The target was acyl carrier protein from Lactobacillales: MTFEKIQAIIVDQLDKEEAEVQLTTNFREDLEADSLDLFQIINDIEDEFDIKIETEEGLNTVQDIVNFVEAELKNK

The starting nanobody, numbered sequentially along its chain, was: QLQLVESGGGLVQAGGSMRLSCAASRNIIRYAMGWHRQAPGKQRELVAKIRGTRTYYADSVKGRFTISRDNTKNTVYLQMNSLKVEDTAVYYCAAGWTPNDEIYWGQGTQVTVSS

Computed backbone of the complex, before any changes:
């Protein structure tokens, strides 16, 4: 559920295929995301899950984001 | 220290058109250039982006808005057609610098679409 929603957000922003966006996928190295892409992806995730993401530090892979979101949801 | 200055905003009737300009203080060829907007009570959202020759548009503006740039003038444009009341927002020019994930922002220009 969390992964699939995050995957859809990334696919839509970066115009990539679902198969290119897996848990081990790196936004910058694998998907060529720039800082404007990351800004919007983060905003869309915040809106989707009703959470705040105040820093992008340590958020390099899809797994990193999924882990962060799941931790935030536990603290709600 | 990249400076971005927007111009061209104002009041326009629904269905109308408007062009925003963003003048950069330095060469912009290596940056991803974007237009973002923020309506009252909402998050700032990416509306359009250009990097090299590739463009991106949010679904809400696709087919109505066109981003372009003139690298010889260090200027980015947003042509907005078929404007809707929902397009009312402060529009910000942005430059993305990938090596360190920095975003440089302009001060914004108000676009108000009246019905």
């Amino acid at each position: 559920m969390t992964f699939e929603k995050i995957q859809a957000i990334i696919v839509d922003q970066l115009d990539k295929e679902e198969a290119e966006v897996q848990l081990t996928t790196n936004f910058r190295e694998d998907l060529e995301a720039d800082s404007l892409d990351l800004f919007q992806i983060i905003n869309d995730i915040e809106d989707e899950f009703d959470i705040k993401i105040e820093t992008e530090e340590g958020l390099n892979t899809v797994q990193d984001i999924v882990n962060f979101v799941e931790a935030e949801l536990k603290n709600k | 220290q990249l400076q971005l200055v927007e111009s061209g905003g104002g009041l326009v009737q629904a269905g109308g058109s408007m062009r925003l300009s963003c003048a950069a203080s330095r060469n912009i060829i290596r940056y991803a250039m974007g237009w973002h907007r923020q309506a009252p009570g909402k998050q700032r959202e990416l509306v359009a982006k250009i990097r090299g020759t590739r463009t991106y548009y949010a679904d809400s503006v696709k087919g109505r808005f066109t981003i372009s740039r003139d690298n010889t003038k260090n200027t980015v444009y947003l042509q907005m057609n078929s404007l809707k009341v929902e397009d009312t927002a402060v529009y910000y020019c942005a430059a993305g610098w990938t090596p360190n994930d920095e975003i440089y922002w302009g001060q914004g220009t108000q676009v108000t679409v009246s019905s």

All structures and binding outcomes described here were computed, and none was measured in an experiment.

Round 1 introduced W97Q/T98Y into the binder's CDR3. W97 had formed a backbone hydrogen bond to target S35, while T98 had only grazed target A33, D34 and S35. The pair was predicted to improve binding, and the variant became the parent sequence. Q97 kept the bond to S35 and added one between the two backbones. Y98 hydrogen-bonded to the backbone of target R28 and lay against R28, E32, A33 and D34. Either the backbone pairing or the ring's broader coverage of this patch could have supplied the gain.

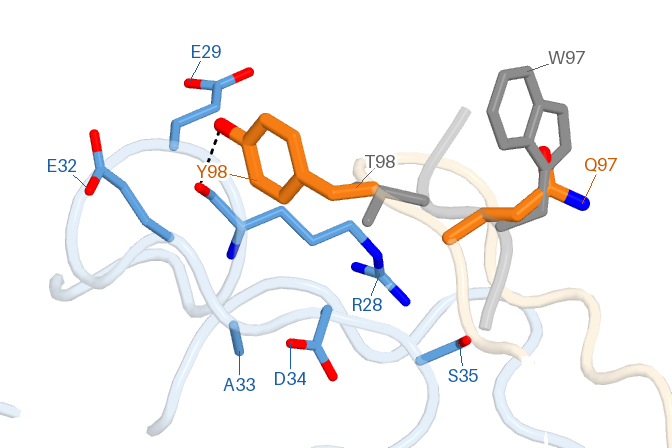
W97Q and T98Y beside target R28, E32, A33, D34 and S35, with old side chains in gray, new ones in orange and target residues in blue. Throughout, dashed lines are the polar contacts of just the one model drawn; the text goes by what most predictions agree on, which may be fewer bonds.

Round 2 tested K49N/Q97Y/D101W. K49 in CDR2 had contacted target L36 and formed salt bridges with D34 and D37, Q97 had bonded to target S35, and D101 had paired with target R28. The modelled interaction became much weaker. The variant could not be placed reliably, but removing charges complementary to the target was a plausible cause.

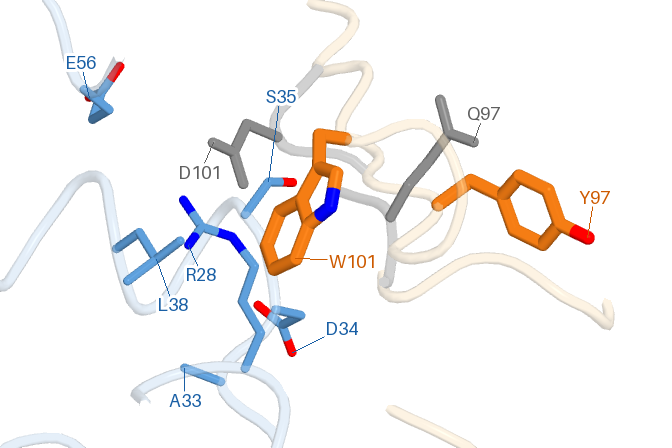
Q97Y and D101W, overlaid on the parent's pose, near target R28, D34, S35 and L38.

In round 3, G34N/R51Y/Y98R altered all three CDRs. Binder G34 had lightly touched target L36, R51 had bonded to target D34 and the E32 backbone, and Y98 had covered the patch around target R28. The variant came out far behind in the prediction, with no dependable binding geometry. Losing the R51 salt bridge or bringing a second arginine near R28 may have contributed.

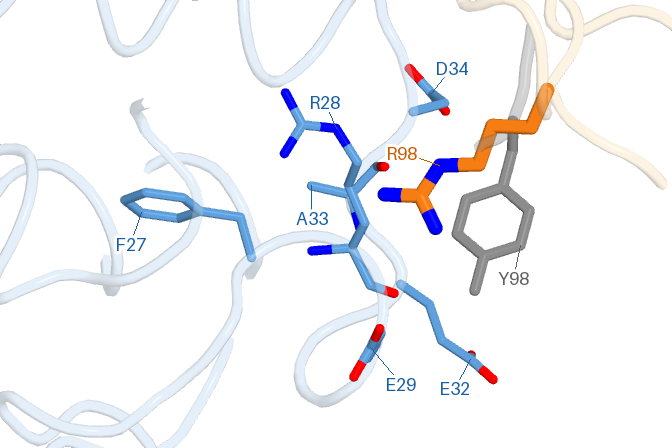
Y98R, superimposed on the parent's pose, with target R28, E32, A33 and D34.

Round 4 combined P99W/I103N in CDR3. P99 had made marginal contact with target R28, whereas I103 had rested against target S35, L36 and F39. These substitutions were expected to reduce affinity sharply. Their contacts remained unresolved, although a polar asparagine would be a poor partner for the leucine and phenylalanine.

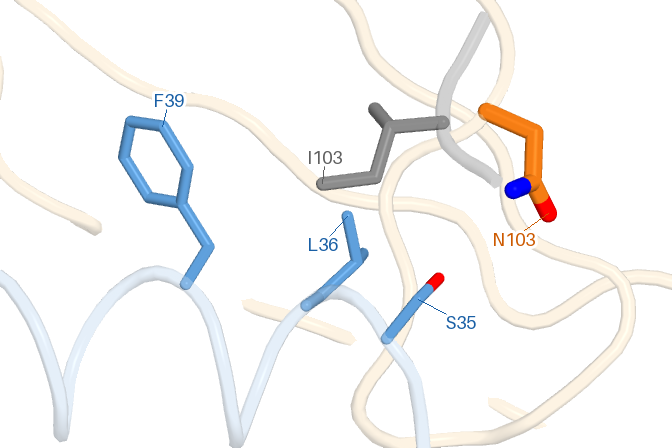
I103N, overlaid on the parent's pose, facing target S35, L36 and F39.

Round 5 examined M33I/I103L, replacing the same isoleucine along with a CDR1 methionine that had scarcely reached target L36. The combination was predicted to be strongly deleterious and gave no trustworthy pose. Because leucine preserves hydrophobicity, the result suggested either a shape requirement at position 103 or a structural role for M33.

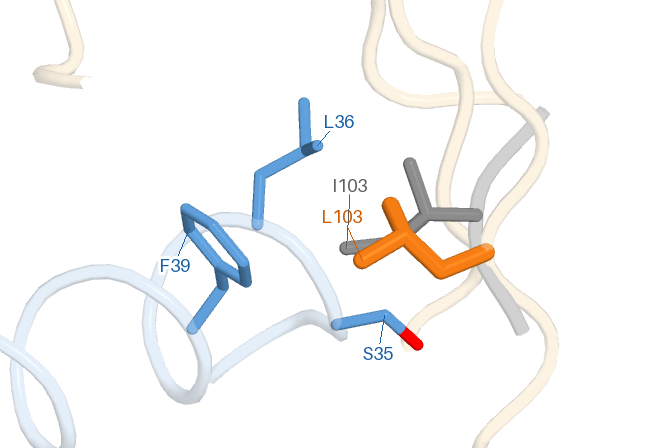
I103L beside target S35, L36 and F39.

Round 6 applied Y56S/Y98G to the parent sequence, still that of round 1. Y56 in CDR2 had touched and hydrogen-bonded to target Q13, and Y98 had covered target R28, E32, A33 and D34. This variant came out ahead in the prediction and was carried forward. S56 made no persistent contact, while G98 paired its backbone with that of target S35. Elsewhere, binder R54 gained a salt bridge to target D15, Q43 a hydrogen bond to target D47, and P99 a contact with target L38, although E102 lost its bond to S35. Removing the two rings may have let the binder settle differently, offsetting the contacts they had provided.

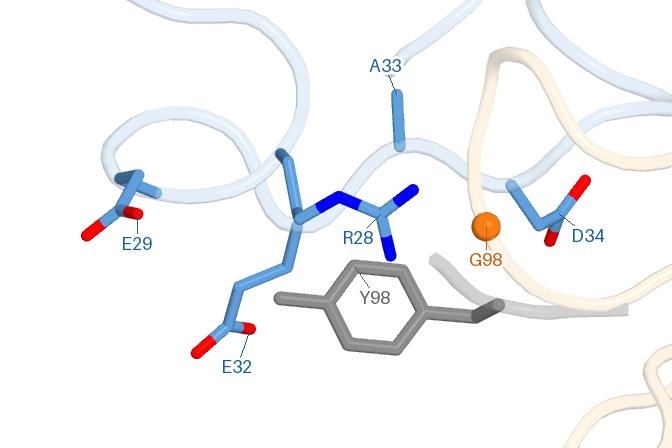
Y98G near target R28, E32, A33 and D34.

Round 7 introduced R30D/G98Y/E102P. R30 in CDR1 had no stable contact, G98 had the backbone bond to target S35, and E102 had only brushed that serine. The modelled interaction grew stronger, making this the new parent sequence. Y98 leaned against target R28, and binder N100 gained a hydrogen bond to the backbone of target L59, while the contacts acquired by Q43, R54 and P99 in round 6 disappeared. D30 and P102 engaged the target no more than their predecessors had. Proline may have stiffened CDR3, but the contributions of the three substitutions could not be separated.

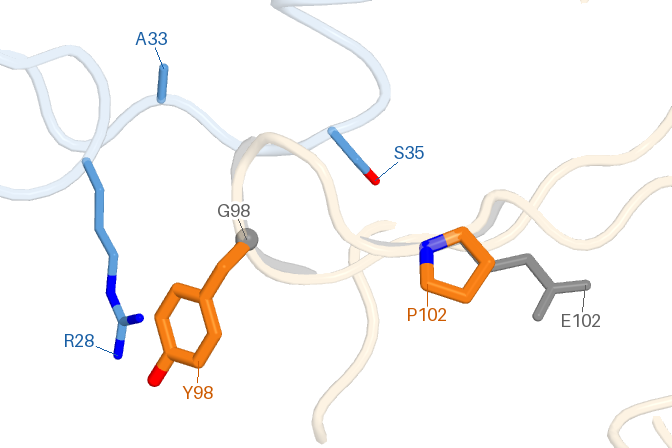
G98Y and E102P with target R28, A33 and S35.

In round 8, G96L/Y98H/P99A changed the centre of CDR3. G96 had skimmed target S35 and L36, Y98 had contacted target R28, and P99 had by then nestled against target F27, R28, A33 and D34. The set was predicted to impair binding severely, and no reliable complex emerged. Leucine may have crowded the loop, while alanine would have relaxed the backbone constraint imposed by proline.

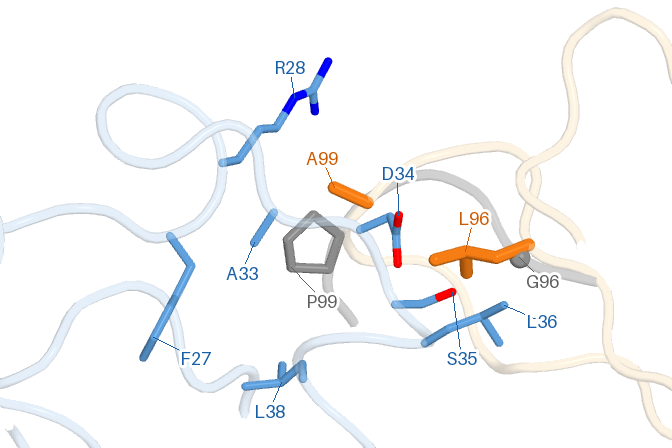
G96L and P99A, overlaid on the parent's pose, near target F27, R28, D34, S35 and L36.

Round 9 tested R51G/G96M. Both original residues had made only slight contact in the parent sequence, R51 with target E32, A33 and D34, and G96 with target S35 and L36. Affinity was expected to fall steeply, and the binding mode was uncertain. Possible causes were added bulk at position 96 and the loss of a positive charge beside acidic target residues.

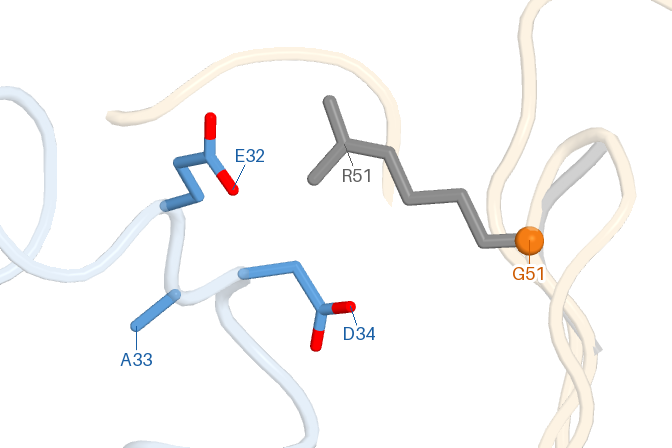
R51G, superimposed on the parent's pose, beside target E32, A33 and D34.

Round 10 paired G96D/N100W. Whereas G96 had hardly engaged the target, N100 had lain against target G58 and hydrogen-bonded to N60 and the L59 backbone. The prediction put this variant far behind, without a well-defined pose. Tryptophan probably could not reproduce the small amide's bonds, and aspartate would have added negative charge near an already acidic surface.

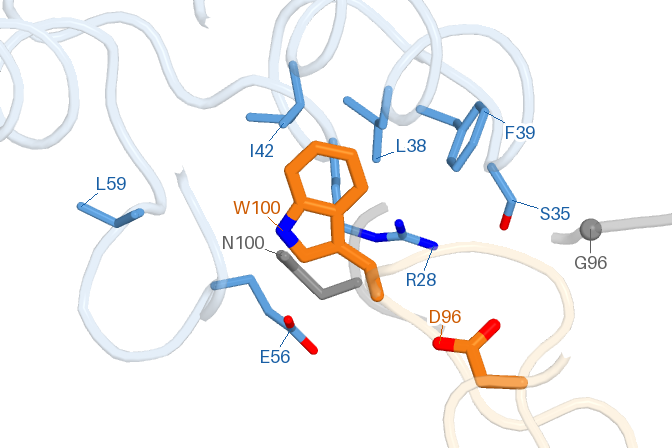
G96D and N100W with target R28, S35, L38, F39 and L59.

Round 11 made the substitutions A32K/P99I. Binder A32 in CDR1 had sat against target D34, which P99 had also touched along with target F27, R28 and A33. The modelled interaction weakened greatly, and new contacts could not be assigned. Although lysine could in principle pair with D34, it may not have fitted the space of an alanine, and losing proline may have reshaped CDR3.

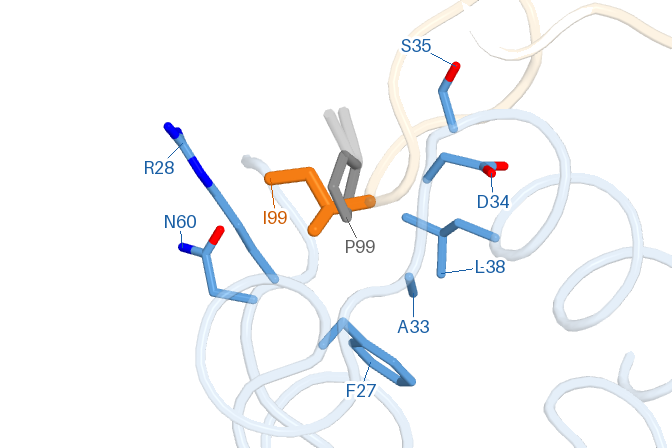
P99I, overlaid on the parent's pose, near target F27, R28, A33 and D34.

In round 12, P102H/I103H replaced a proline at the edge of target S35 and the isoleucine spanning target S35, L36 and F39. The pair was predicted to be highly deleterious. H102 gained a backbone hydrogen bond to S35, but H103 retained only the S35 contact. Binder Y98 shifted toward target E32 and D34, and P99 left target F27 and R28. Lost hydrophobic contact with L36 and F39 was a likely cost.

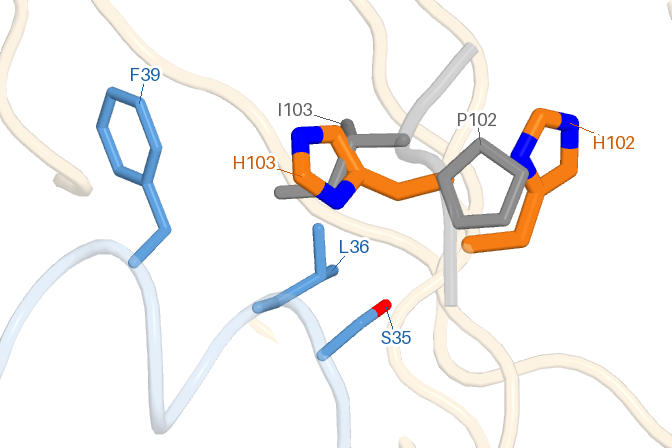
P102H and I103H beside target S35, L36 and F39.

Round 13 examined G34A/Y98N, at binder positions that had grazed target L36 and rested on target R28, respectively. A large reduction in affinity was expected. N98 nevertheless kept the R28 contact and added a backbone bond to target S35, and R51 gained a salt bridge to target D37. A34 still hardly touched L36, but framework H36 lost target L36 and F39, and Q43 no longer lay against target N43. The added methyl group may have displaced the framework face.

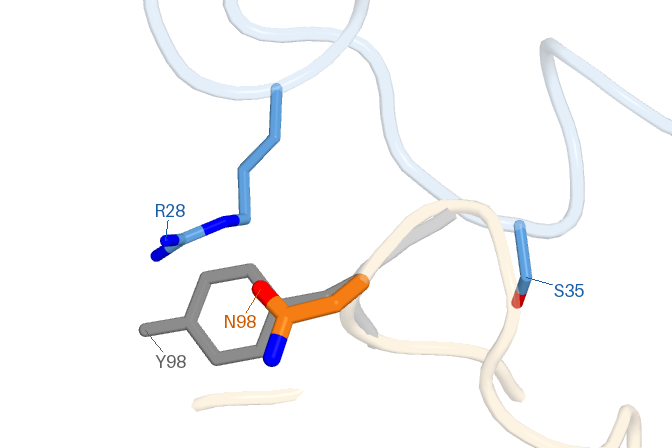
Y98N with target R28 and S35.

Round 14 tested A32S/P102N, where A32 had contacted target D34 and P102 had just reached target S35. This variant also finished far behind in the prediction. S32 hydrogen-bonded to D34, and N102 made a backbone bond to S35. Binder R51 and Y98 gained contacts, but P99 lost target F27, R28 and A33. As in round 12, replacing P102 coincided with lost P99 contacts, suggesting that it helped position the loop.

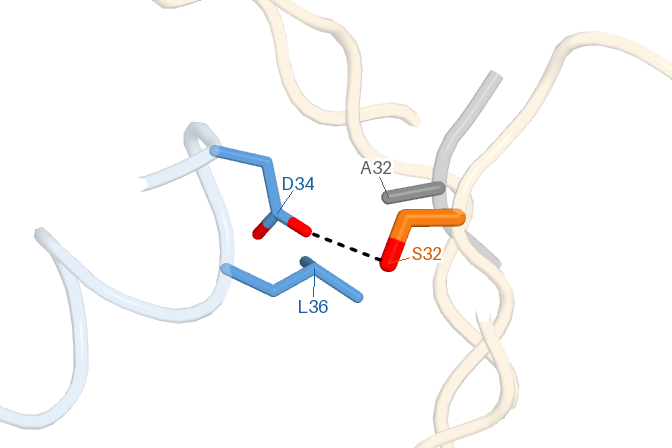
A32S beside target D34 and L36.

Round 15 introduced P99K/I103Q, exchanging the proline against target F27, R28, A33 and D34 and the isoleucine against target S35, L36 and F39. Binding was predicted to be greatly impaired, and no convincing pose was obtained. Both substitutions put flexible polar side chains where nonpolar ones had fitted, and lysine may also have been repelled by R28.

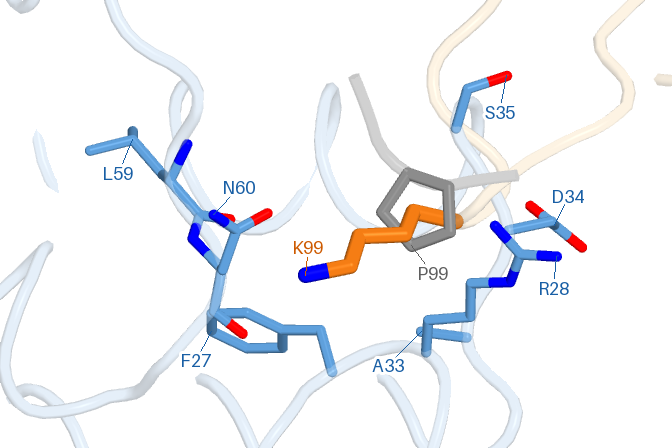
P99K, superimposed on the parent's pose, near target F27, R28, A33 and D34.

In round 16, G34A/N100P altered the glycine near target L36 and the asparagine that had engaged target G58, L59 and N60. The modelled interaction was far weaker. P100 had no lasting contact, and A34 remained peripheral. Y98 and P99 found additional contacts, but binder A32 and K49 no longer lay against target D34, and H36 again lost L36. Both the missing asparagine bonds and a shift like that of round 13 could have been responsible.

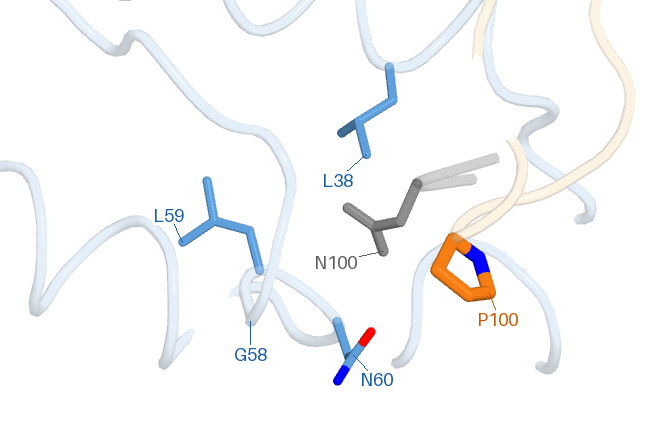
N100P with target L38, G58, L59 and N60.

Round 17 combined G96T/N100D, replacing the glycine that skimmed target S35 and L36 and the asparagine bonded to target L59 and N60. The substitutions were expected to reduce affinity substantially. T96 pressed against target D34, S35 and L36, and D100 formed a salt bridge with target R28. Other contacts rearranged, with binder R44 gaining target F39 but A32 losing D34 and H36 losing L36. The new interactions apparently did not compensate for disturbing the existing fit.

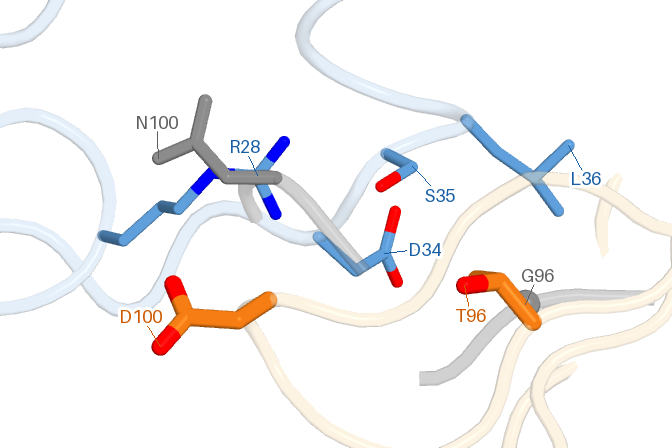
G96T and N100D near target R28, D34, S35 and L36, with the parent overlaid on the variant's pose.

Round 18 tested G96Y/Y98W/P99N in the stretch that had brushed target S35 and L36 and covered target F27, R28, A33 and D34. The set was predicted to be strongly deleterious and left the binder's placement uncertain. Two larger side chains and the loss of proline may have been incompatible with the loop's bound shape.

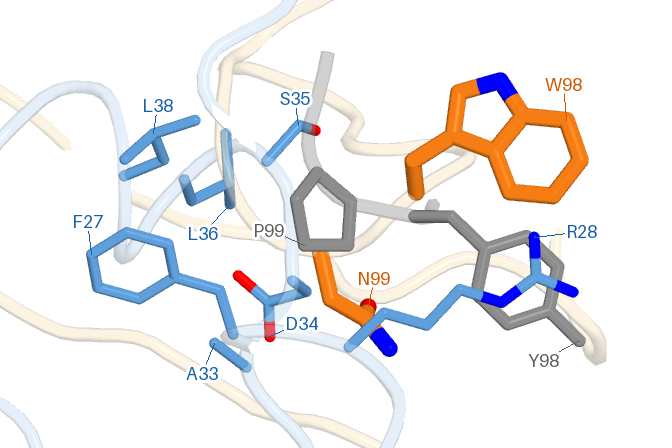
Y98W and P99N, overlaid on the parent's pose, beside target F27, R28, A33 and D34.

Round 19 introduced G96A/P99Q/N100M. G96 had lain near target S35 and L36, P99 against the patch around target R28, and N100 against the target's G58–N60 loop. The variant came out far behind in the prediction. A96 contacted S35 and L36, Q99 made a backbone bond to S35, and M100 only grazed S35 and N60. Despite gains at binder R44 and D101, Q97 lost its bonds to S35 and H36 lost L36. As with threonine, even a small side chain at position 96 may have held the neighbouring framework away from the target.

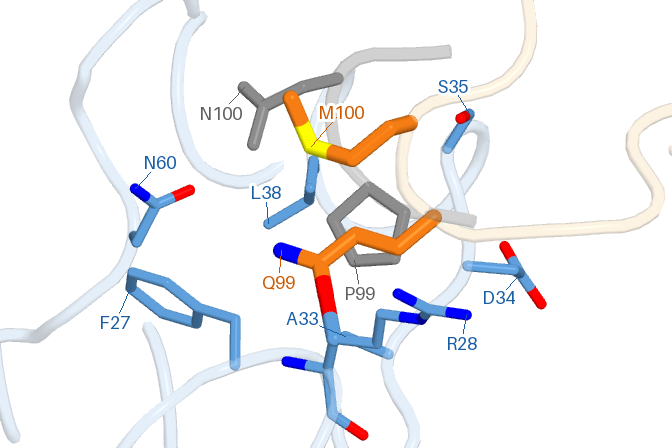
P99Q and N100M with target F27, R28, D34, S35 and N60.

The parent sequence from round 7 was the best design overall and was predicted to bind far better than the start. It carried R30D/Y56S/W97Q/T98Y/E102P: QLQLVESGGGLVQAGGSMRLSCAASRNIIDYAMGWHRQAPGKQRELVAKIRGTRTSYADSVKGRFTISRDNTKNTVYLQMNSLKVEDTAVYYCAAGQYPNDPIYWGQGTQVTVSS

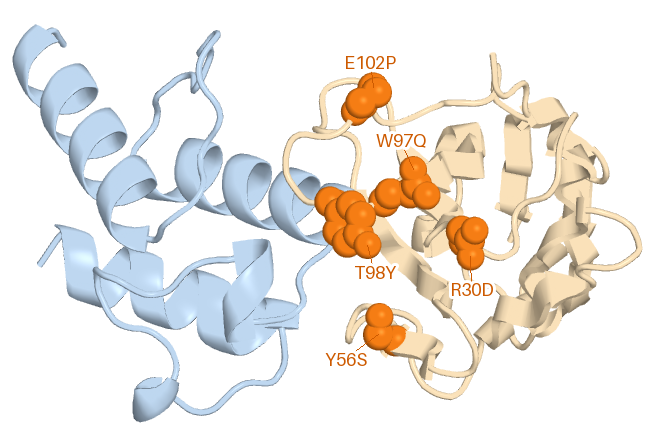
The whole final complex, with the target in pale blue, the binder in pale orange and side chains that differ from the start as orange spheres.

Because every round changed several residues, preferences at single positions remained inferences. The predictions favored a binder that covered target L36 and F39 with a branched hydrophobic side chain at I103 and the framework rings of H36 and W105. Beside this patch, a positive charge at binder K49 complemented target D34 and D37, with a small A32 against D34. Framework Q43, R44 and L46 added hydrogen bonds to target E46, N43 and Q40, respectively. In CDR3, the favored arrangement had Q97 pairing its backbone with target S35, tyrosine at 98 and proline at 99 against target R28, the small amide of N100 bonding to target L59 and N60, and a proline at 102 that probably supported the loop. The contact between binder Y56 and target Q13 appeared dispensable.

The predictions disfavored every variant that replaced binder G34 or G96, even with alanine, although these glycines hardly touched the target. The same held for variants that enlarged A32, removed the charge of K49 or R51, or replaced P99, N100, P102 or I103, including one with the conservative I103L. Overall, they favored preserving the close fit around target S35, L36 and F39 over adding hydrogen bonds or salt bridges at its expense.